# A nanobody against the FeoC domain protein of Desulfotruncus arcticus

The starting design is a 125-residue nanobody (VHH) that sits with all three CDR loops against its target, an HTH-type FeoC domain-containing transcriptional regulator from Desulfotruncus arcticus. The target sequence may be just one domain of that protein. Every structure and binding outcome here comes from computation, with no experimental measurement behind it.

Target sequence: MGGIRKHKENYIPLTGILSRSQKNLAQEAIVWLLSKRMHTLAGIAEHFGMPLEVVAGIVNEMEKRGRVCKEEQGFKLLR

Starting design: EVQLVESGGGLVQPGGSLRLSCAASGVTLRFYSVGWFRQAPGKGREFVATHESPLYGGRTNYADSVKGRFTISRDNAGNSVYLQMNSLRAEDTAVYYCLFGTYGIGRDPSEYDYWGQGTQVTVSS

This is the structural model for those sequences.
């Protein structure tokens, strides 16, 4: 349970448009996180400090390619 | 489980150098911000250096008291982070702790749950 902090008042979340290399790294990070357990889009966004719409875009692409599937409690890695 | 193990501390004369290492298991440091804090006897924990997550641009940040003398670096292949400490002074005597976080690491140590066990650095004549 104790671990990586999810929310900090003094932190500035990652914002704006990610570069191609940042998007690739973000996708790798999301795969790693989902390999541990299912997460919602909001949970992923909070964990890495990414805007929800950026996470949704990446996860939607992963879903279209069959890498994840949506379940009631969040997204599950299919790989 | 996540573990951070610091090493490389010791006794060194003023002006000397030490290199601290922090090896991680149970987590892939590549995706996260990493950093070093220190605690001297009778004092609170003090920010030393951070190396931000590549997602945040991978910038380094240093406390004013160590700028130009300390260098933080990371080894993603070895899942490790380092602190090269040069031109050491008596005021650098402290237990040094490694930690990581998901955002750019802030300077407030109370924001982190994962700390290593610490490694003692003693700078004395």
């Amino acid at each position: 349970m104790g671990g990586i902090r999810k929310h900090k008042e003094n932190y500035i979340p990652l914002t704006g448009i990610l570069s191609r290399s940042q998007k690739n790294l973000a996708q790798e990070a999301i795969v790693w996180l989902l390999s541990k357990r299912m997460h919602t889009l909001a949970g992923i966004a909070e964990h890495f400090g990414m805007p929800l719409e950026v996470v949704a875009g990446i996860v939607n692409e992963m879903e279209k390619r069959g890498r994840v599937c949506k379940e009631e409690q969040g997204f599950k890695l299919l790989r | 489980e996540v573990q951070l193990v610091e090493s490389g501390g010791g006794l060194v004369q003023p002006g000397g150098s030490l290199r601290l290492s922090c090896a991680a298991s149970g987590v892939t440091l590549r995706f996260y911000s990493v950093g070093w804090f220190r605690q001297a006897p009778g004092k609170g924990r003090e920010f030393v250096a951070t190396h931000e997550s590549p997602l945040y641009g991978g910038r380094t940040n240093y406390a004013d008291s160590v700028k130009g003398r300390f260098t933080i670096s990371r080894d993603n292949a070895g899942n490790s982070v380092y602190l090269q400490m040069n031109s050491l002074r008596a005021e650098d005597t402290a237990v040094y702790y490694c930690l990581f976080g998901t955002y750019g690491i802030g300077r407030d140590p109370s924001e982190y749950d994962y700390w290593g066990q610490g490694t003692q650095v003693t700078v004395s004549s």

Residues are numbered sequentially along each chain, not by an antibody scheme. In CDR1, Phe31 lies across the target's helical residues Leu25, Glu28, Ala29 and Trp32, while Tyr32 packs on the target's Ile4, Trp32 and Phe48 and hydrogen-bonds to its His47. CDR2 meets the target's Leu25 and Ala26 through Leu55, and its Pro13 and Leu14 through Tyr56. CDR3 reaches the target's N-terminal stretch and the segment from Glu46 to Gly49.

Each mutant is built on the template, meaning the best design so far, and compared with it. All edits are to the binder.

## Around the rim of the site

The predicted change in binding for lysine in place of Gly26, isoleucine in place of Pro54 and arginine in place of Tyr112: essentially none. Arg112 forms a salt bridge with the target's Glu46, where the tyrosine only grazed its Arg5. Ile54 packs on the target's Leu25 as proline did, and Lys26 finds no steady partner. The pose shifts and loses packing on the target's Trp32, Tyr11 and Lys8, which may cancel the new charge pair. The template stays.

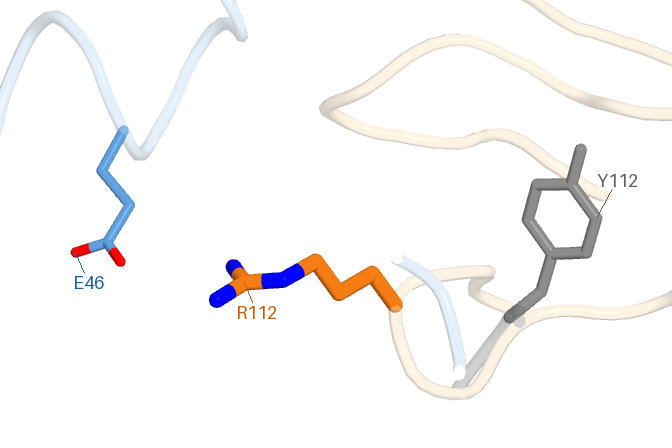
Arginine in place of Tyr112 near the target's Glu46, with the old binder laid onto the new pose; old side chains are gray, new ones orange and target residues blue. These views use one predicted model apiece and draw its polar contacts as dashes; the text goes by what most predictions agree on, which may be fewer bonds.

Let's talk about alanine in place of Tyr112. It leaves predicted binding about where it was, and is not kept. The faint touch on the target's Arg5 disappears, while a shifted pose adds packing for the binder's Tyr32, Leu55 and Tyr56. The ring at 112 seems to contribute little.

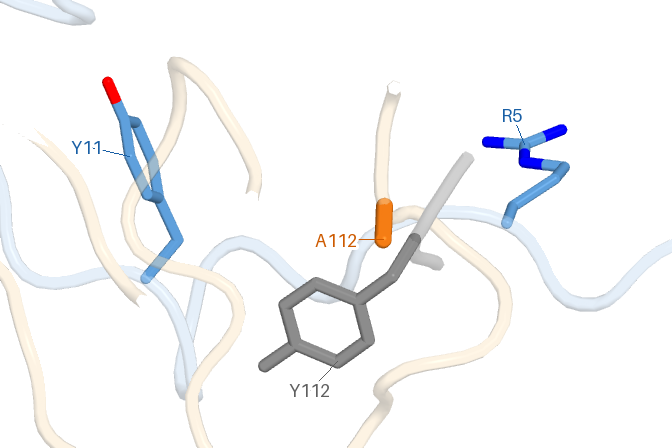
Alanine in place of Tyr112, with the target's Arg5 and Tyr11.

Proline in place of Thr28 and threonine in place of Ser110 on the binder: predicted binding far up versus the template. Pro28 still packs on the target's Trp32 but gives up the threonine's hydrogen bond, and Thr110 loses the serine's marginal contact with the target's Arg5. These contacts do not explain the gain. Proline may stiffen CDR1 against the indole, but neither edit is tested alone. Both enter the template.

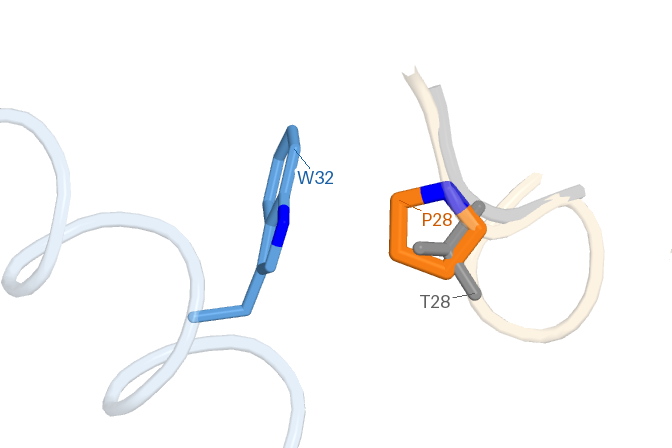
Proline in place of Thr28, beside the target's Trp32.

## CDR1 and CDR2 along the target's helices

Against the template, the mutant with alanine in place of Pro54 roughly ties on predicted affinity. Proline packed on the target's Leu25, whereas the methyl group only brushes Leu25 and Gln22. Elsewhere the binder's Tyr112 gains a packing contact and its Tyr103 loses one. Close packing at 54 appears dispensable, and the template is unchanged.

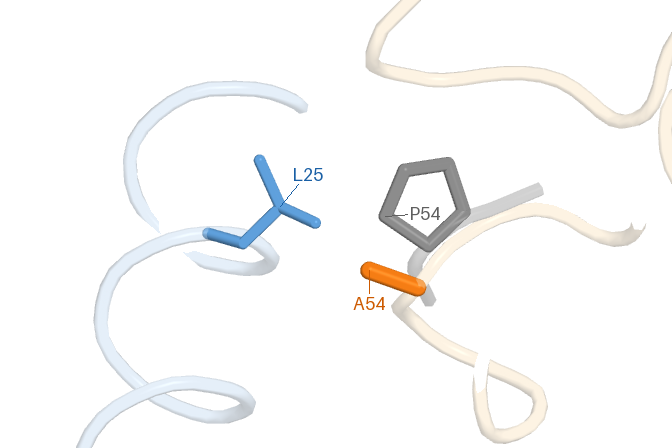
Alanine in place of Pro54, beside the target's Leu25.

The predicted change in binding for valine in place of Tyr32: a large decrease. The tyrosine ring packed on the target's Trp32 and Phe48, with a hydrogen bond to its His47. Valine holds none of these, probably because it is too short and has no polar tip. The pose shifts, and the binder's Tyr56 comes off the target's Pro13. Tyr32 stays.

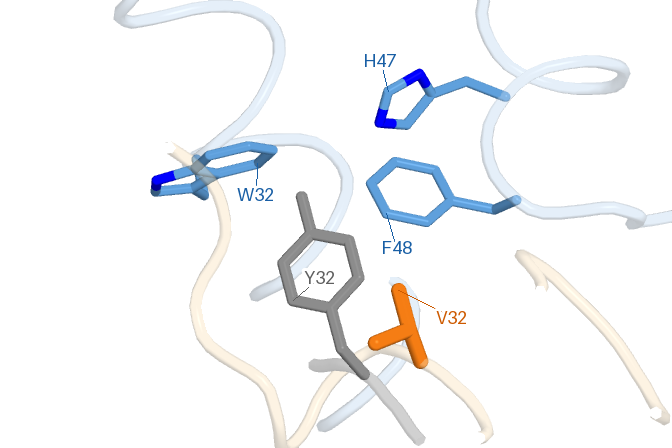
Valine in place of Tyr32, with the target's Trp32, His47 and Phe48.

Let's talk about threonine in place of Pro28, tyrosine in place of Phe31 and phenylalanine in place of Pro54. Together they are predicted to hurt binding badly, and all are dropped. No reliable pose emerges, so the new contacts cannot be read. The original residues all packed on the helix carrying the target's Leu25 and Trp32. Added bulk may crowd that surface, but the blame cannot be divided among the edits.

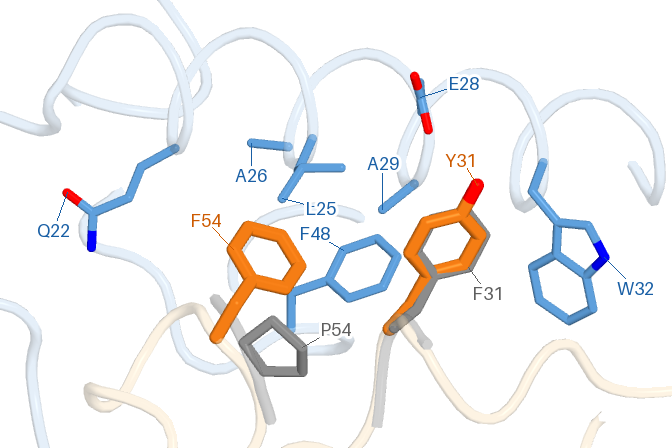
Tyrosine in place of Phe31 and phenylalanine in place of Pro54, with target residues including Leu25, Ala29 and Trp32.

Tyrosine in place of Phe31 on the binder, this time alone: predicted binding down versus the template. The ring still touches the target's Leu25, Glu28, Ala29 and Trp32, and the binder's Tyr112 even gains packing on the target's Ile4, so the contacts offer no explanation. One possibility is that the hydroxyl is costly to bury on this largely nonpolar patch. Phe31 stays.

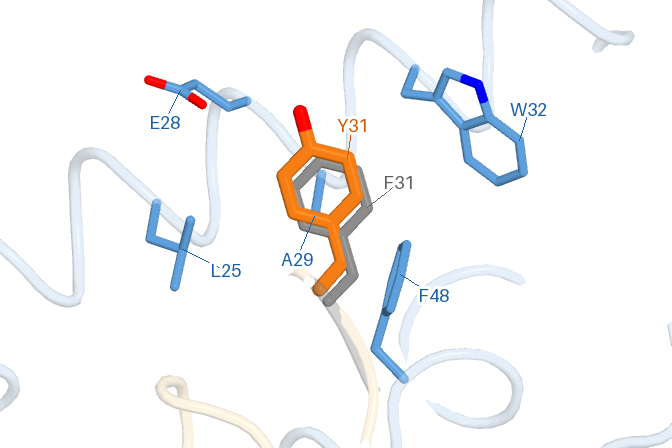
Tyrosine in place of Phe31, with the target's Leu25, Glu28, Ala29, Trp32 and Phe48.

## CDR2 and CDR3

Against the template, the mutant with serine in place of Leu55 and leucine in place of Gly101 loses heavily on predicted affinity. It cannot be placed on the target with confidence and is set aside. Leu55 covered the target's Leu25 and Ala26, a job poorly suited to a small polar side chain. Gly101 had no steady contact, though bulk there could reshape CDR3. Either edit could be responsible.

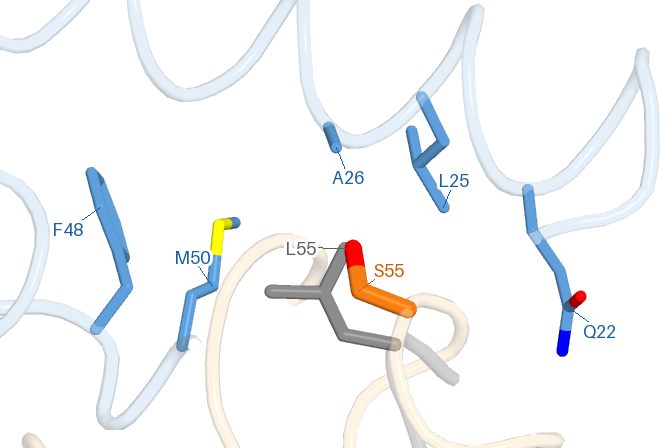
Serine in place of Leu55, with the target's Gln22, Leu25, Ala26, Phe48 and Met50.

The predicted change in binding for methionine in place of Tyr56, phenylalanine in place of Tyr103 and serine in place of Gly106: a decrease. Tyr56 packed on the target's Pro13 and hydrogen-bonded to the backbone of its Phe48 and Gly49; Met56 packs on its Tyr11 instead. Phe103 keeps the target's Gly49 and trades Lys6 for Lys8 and Tyr11, while position 106 remains out of steady contact. The lost hydrogen bonds are a plausible cause, though not an isolated one. The template stands.

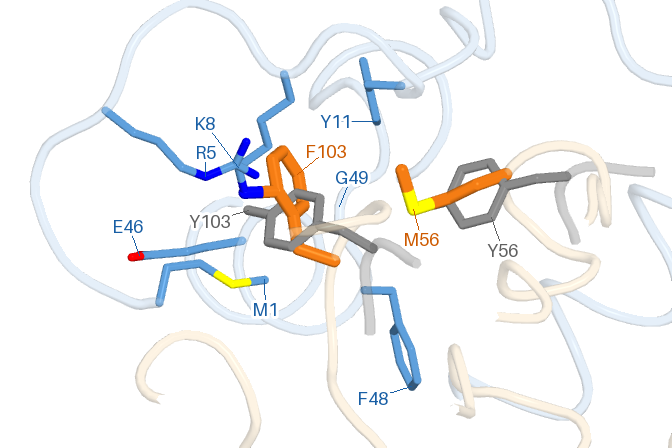
Phenylalanine in place of Tyr103 and methionine in place of Tyr56, with target residues including Lys8, Tyr11, Phe48 and Gly49.

Let's talk about alanine in place of Pro54, asparagine in place of Ile105 and arginine in place of Tyr112. The combination is predicted to help binding, and all three edits join the template. In a shifted pose, Asn105 packs on the target's Tyr11, where isoleucine had no steady contact. Ala54 loosens the contact with the target's Leu25, and the binder's Leu55 gains packing on its Gln22. Arg112 only skims the target's Glu46 and His47, without a salt bridge. Since Ala54 alone made little difference, the gain probably involves the CDR3 edits, but neither can claim it individually.

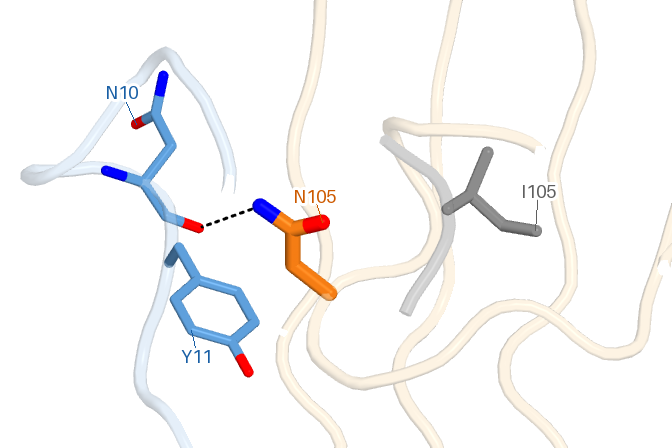
Asparagine in place of Ile105 near the target's Asn10 and Tyr11, with the old binder laid onto the new pose.

## The aromatic patch and the neighbouring loops

Aspartate in place of Tyr32 on the binder: predicted binding far down versus the template. In the template, this tyrosine packs on the target's Trp32, His47 and Phe48 and hydrogen-bonds to His47. The mutant has no trustworthy pose and is discarded. A short, charged side chain would presumably leave those rings uncovered and be costly to strip of water.

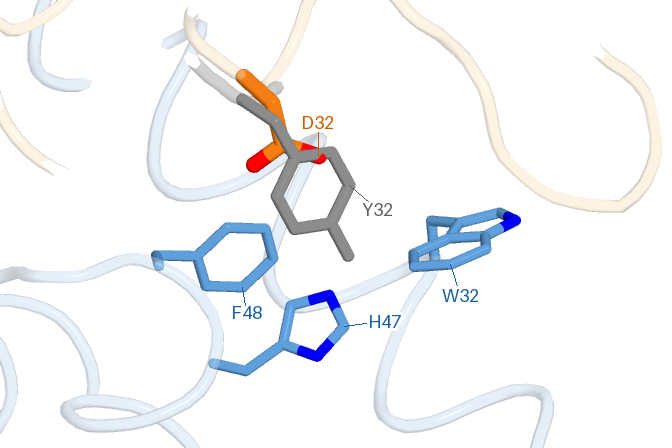
Aspartate in place of Tyr32, with the target's Trp32, His47 and Phe48.

Against the template, the mutant with tyrosine in place of Gly104 about ties on predicted affinity. The new ring packs on the target's Tyr11 and Ile12, where glycine hardly reached Tyr11. As the pose shifts, the binder's Thr102 gains the target's Phe48, but its Tyr56 loses the hydrogen bond to the target's Gly49 backbone. Gains and losses may balance, and Gly104 stays.

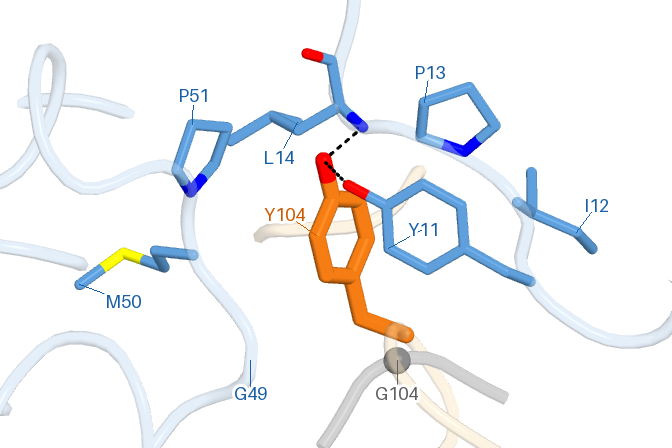
Tyrosine in place of Gly104, with target residues including Tyr11, Ile12 and Pro13.

The predicted change in binding for isoleucine in place of Tyr32 and lysine in place of Ala54: a large decrease. Lys54 brushes the target's Gln22 and Leu25 just as alanine did, while Ile32 loses all steady contact with its Trp32, His47 and Phe48. The edits come together, but the echo of the valine mutant points toward position 32, where hydrophobicity alone seems insufficient. Neither is kept.

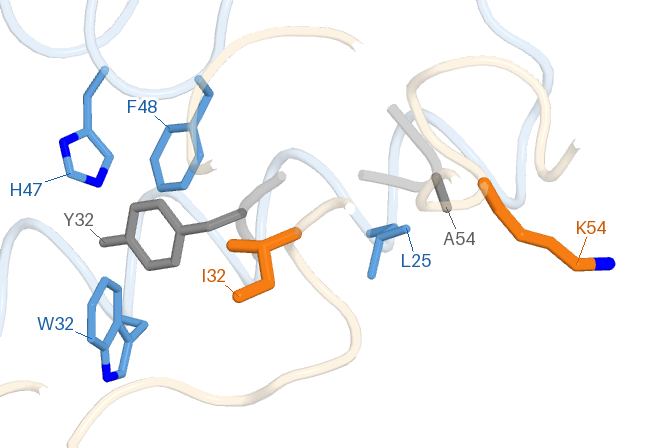
Isoleucine in place of Tyr32 and lysine in place of Ala54, with the target's Leu25, Trp32, His47 and Phe48.

Let's talk about phenylalanine in place of Tyr103, on its own. It makes little difference to predicted binding, and the template keeps tyrosine. Position 103 loses its packing on the target's Glu46 and finds no steady replacement, while the pose shifts and the binder's Thr102 picks up the target's Phe48. The hydroxyl appears to matter little in this template, which adds to the suspicion on Met56 in the earlier triple mutant.

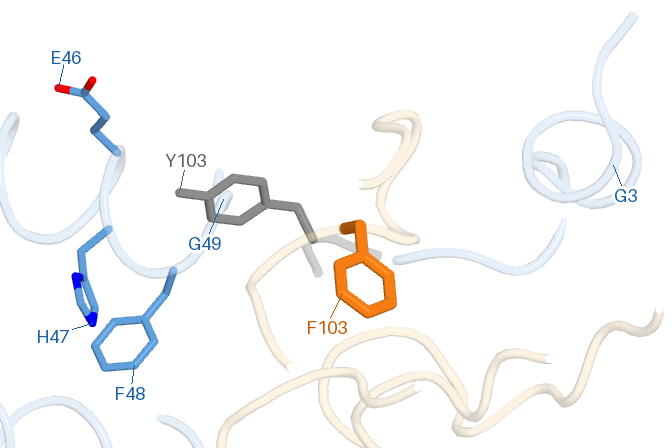
Phenylalanine in place of Tyr103, with target residues including Glu46, His47, Phe48 and Gly49.

Threonine in place of Phe31 and asparagine in place of Leu55 on the binder: predicted binding far down versus the template. No dependable pose is found, and both edits are dropped. Between them, the original side chains covered the target's helical face from Gln22 to Trp32. Two more polar replacements probably strip away too much hydrophobic contact, though their separate shares are unknown.

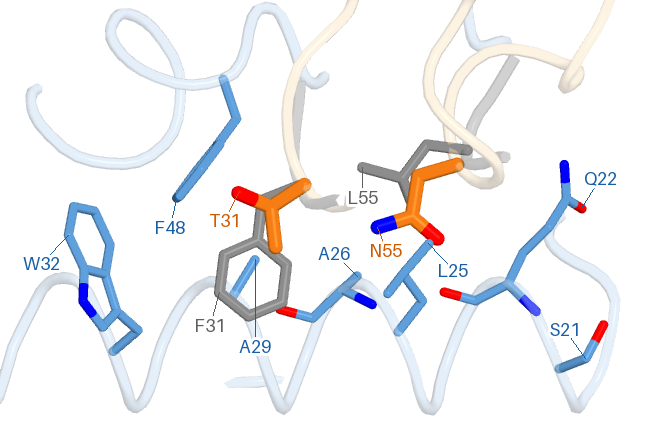
Asparagine in place of Leu55 and threonine in place of Phe31, laid onto the template's pose, with target residues including Leu25, Ala26, Ala29 and Trp32.

## The Tyr11 and His47 side of the target

Against the template, the mutant with isoleucine in place of Gly101 wins on predicted affinity and becomes the new template. Glycine made no steady contact, whereas isoleucine packs on the target's Tyr11, a natural partner for a nonpolar side chain. The pose shifts so that the binder's Thr50 also meets Tyr11, Leu55 reaches the target's Leu14 and Tyr56 reaches its Phe48. This packing apparently outweighs the contacts given up at the target's Gln22 and Gly49. It also hints that Ser55 was the larger problem in the mutant carrying Leu101, although both the side chain and the template differ.

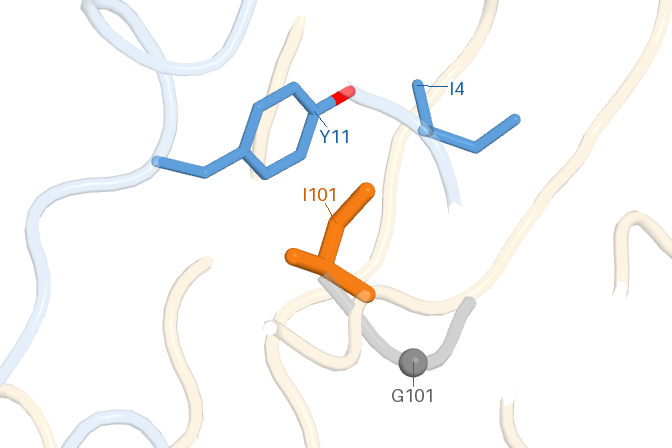
Isoleucine in place of Gly101 near the target's Ile4 and Tyr11, with the old binder laid onto the new pose.

The predicted change in binding for glutamine in place of Thr102: a decrease. Threonine packed on the target's His47, which the longer glutamine only grazes. The binder also loses Asp108's salt bridge to the target's Arg37, Glu111's hydrogen bond to its His47 and Tyr56's packing on its Phe48. The compact threonine may help hold CDR3 in register, and it stays.

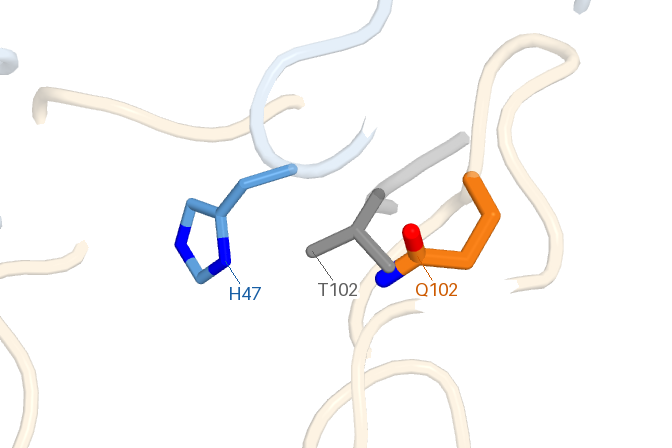
Glutamine in place of Thr102, beside the target's His47.

Let's talk about leucine in place of Phe31 and tyrosine in place of Thr50. The pair leaves predicted binding much the same and is not adopted. Leu31 keeps the target's Glu28, Ala29 and Trp32 but misses Leu25. Tyr50 retains the packing on the target's Asn10 and Tyr11 and adds a hydrogen bond to the Asn10 backbone. Leucine may be an adequate nonpolar substitute, or Tyr50 may be making up for a loss.

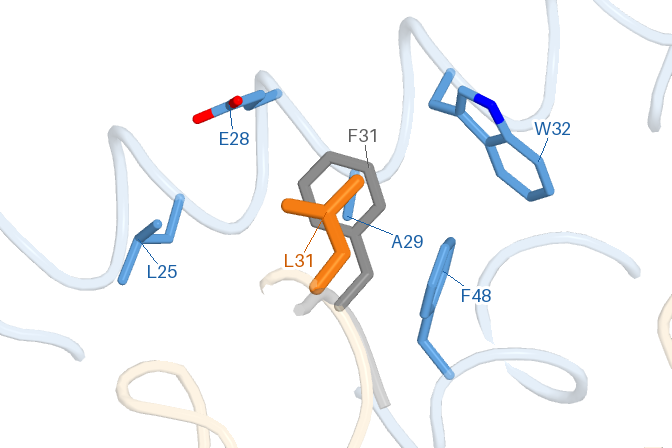
Leucine in place of Phe31, with the target's Leu25, Glu28, Ala29, Trp32 and Phe48.

Isoleucine in place of Val27, phenylalanine in place of Leu55 and glutamine in place of Tyr103 on the binder: predicted binding far down versus the template. Ile27 still packs on the target's Trp32. Phe55 gains the target's Leu18 and Met50 but leaves its Leu25. Gln103 keeps only a backbone hydrogen bond to the target's His47, losing the tyrosine's hydrogen bond to the Tyr11 backbone and its packing on Tyr11, Pro13, Phe48 and Gly49. The pose shifts and sheds further contacts. Losing the ring at 103 is a likely contributor, but Phe55 may share the blame, and no edit is kept.

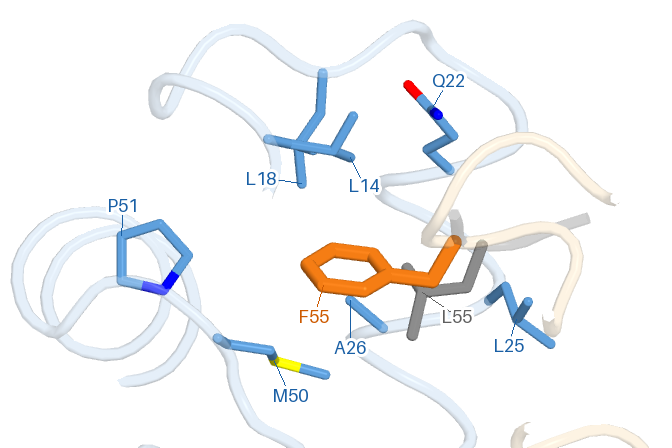
Phenylalanine in place of Leu55, with target residues including Leu14, Leu18, Leu25 and Met50.

## What the target wants from a binder

The best design is the template that received Ile101. It differs from the start by Pro28, Ala54, Ile101, Asn105, Thr110 and Arg112, and is predicted to bind far better, with a confidently modelled interface.

Final design: EVQLVESGGGLVQPGGSLRLSCAASGVPLRFYSVGWFRQAPGKGREFVATHESALYGGRTNYADSVKGRFTISRDNAGNSVYLQMNSLRAEDTAVYYCLFITYGNGRDPTERDYWGQGTQVTVSS

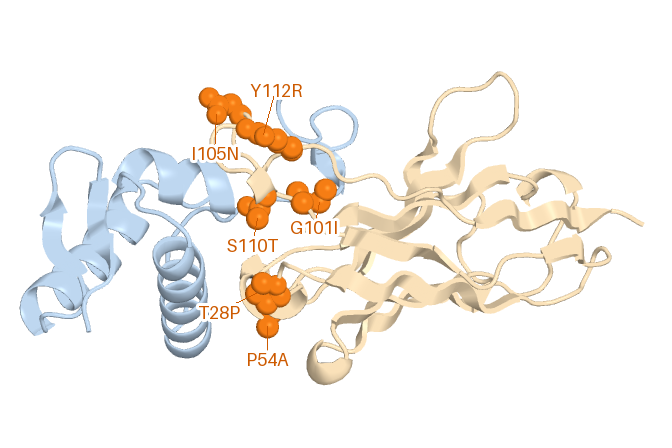
The whole final complex, with the target pale blue, the binder pale orange and the side chains that differ from the start as orange spheres.

The predictions favor a binder that covers the target's aromatic and aliphatic surfaces. The clearest preference is for tyrosine at binder position 32, packing on the target's Trp32, His47 and Phe48 and hydrogen-bonding to His47. Along the target's Leu25 to Trp32 helix, they favor nonpolar side chains: Phe31 (or possibly leucine), Leu55, and Pro28, whose gain came jointly with Thr110.

Around the target's Tyr11, Pro13 and Phe48, the predictions favor isoleucine at 101 and, less certainly, tyrosine at 56 and an aromatic ring at 103. Compact Thr102 suits the target's His47, with the binder's Asp108 and Glu111 adding polar contacts to the target's Arg37 and His47. The binder's framework joins in, with Phe37, Phe47 and Asn61 meeting the target's His7 to Tyr11 stretch, though these positions are untested. Binder positions 54, 104 and 112 tolerated some substitutions in the templates where they were tried.

The predictions argue against aliphatic or acidic residues at 32, tyrosine at 31 and glutamine at 102, and, from combined edits only, against small polar residues at 31 and 55. An extra contact is not enough in itself, since a new salt bridge or ring can bring no predicted gain when the pose shifts and other contacts are lost.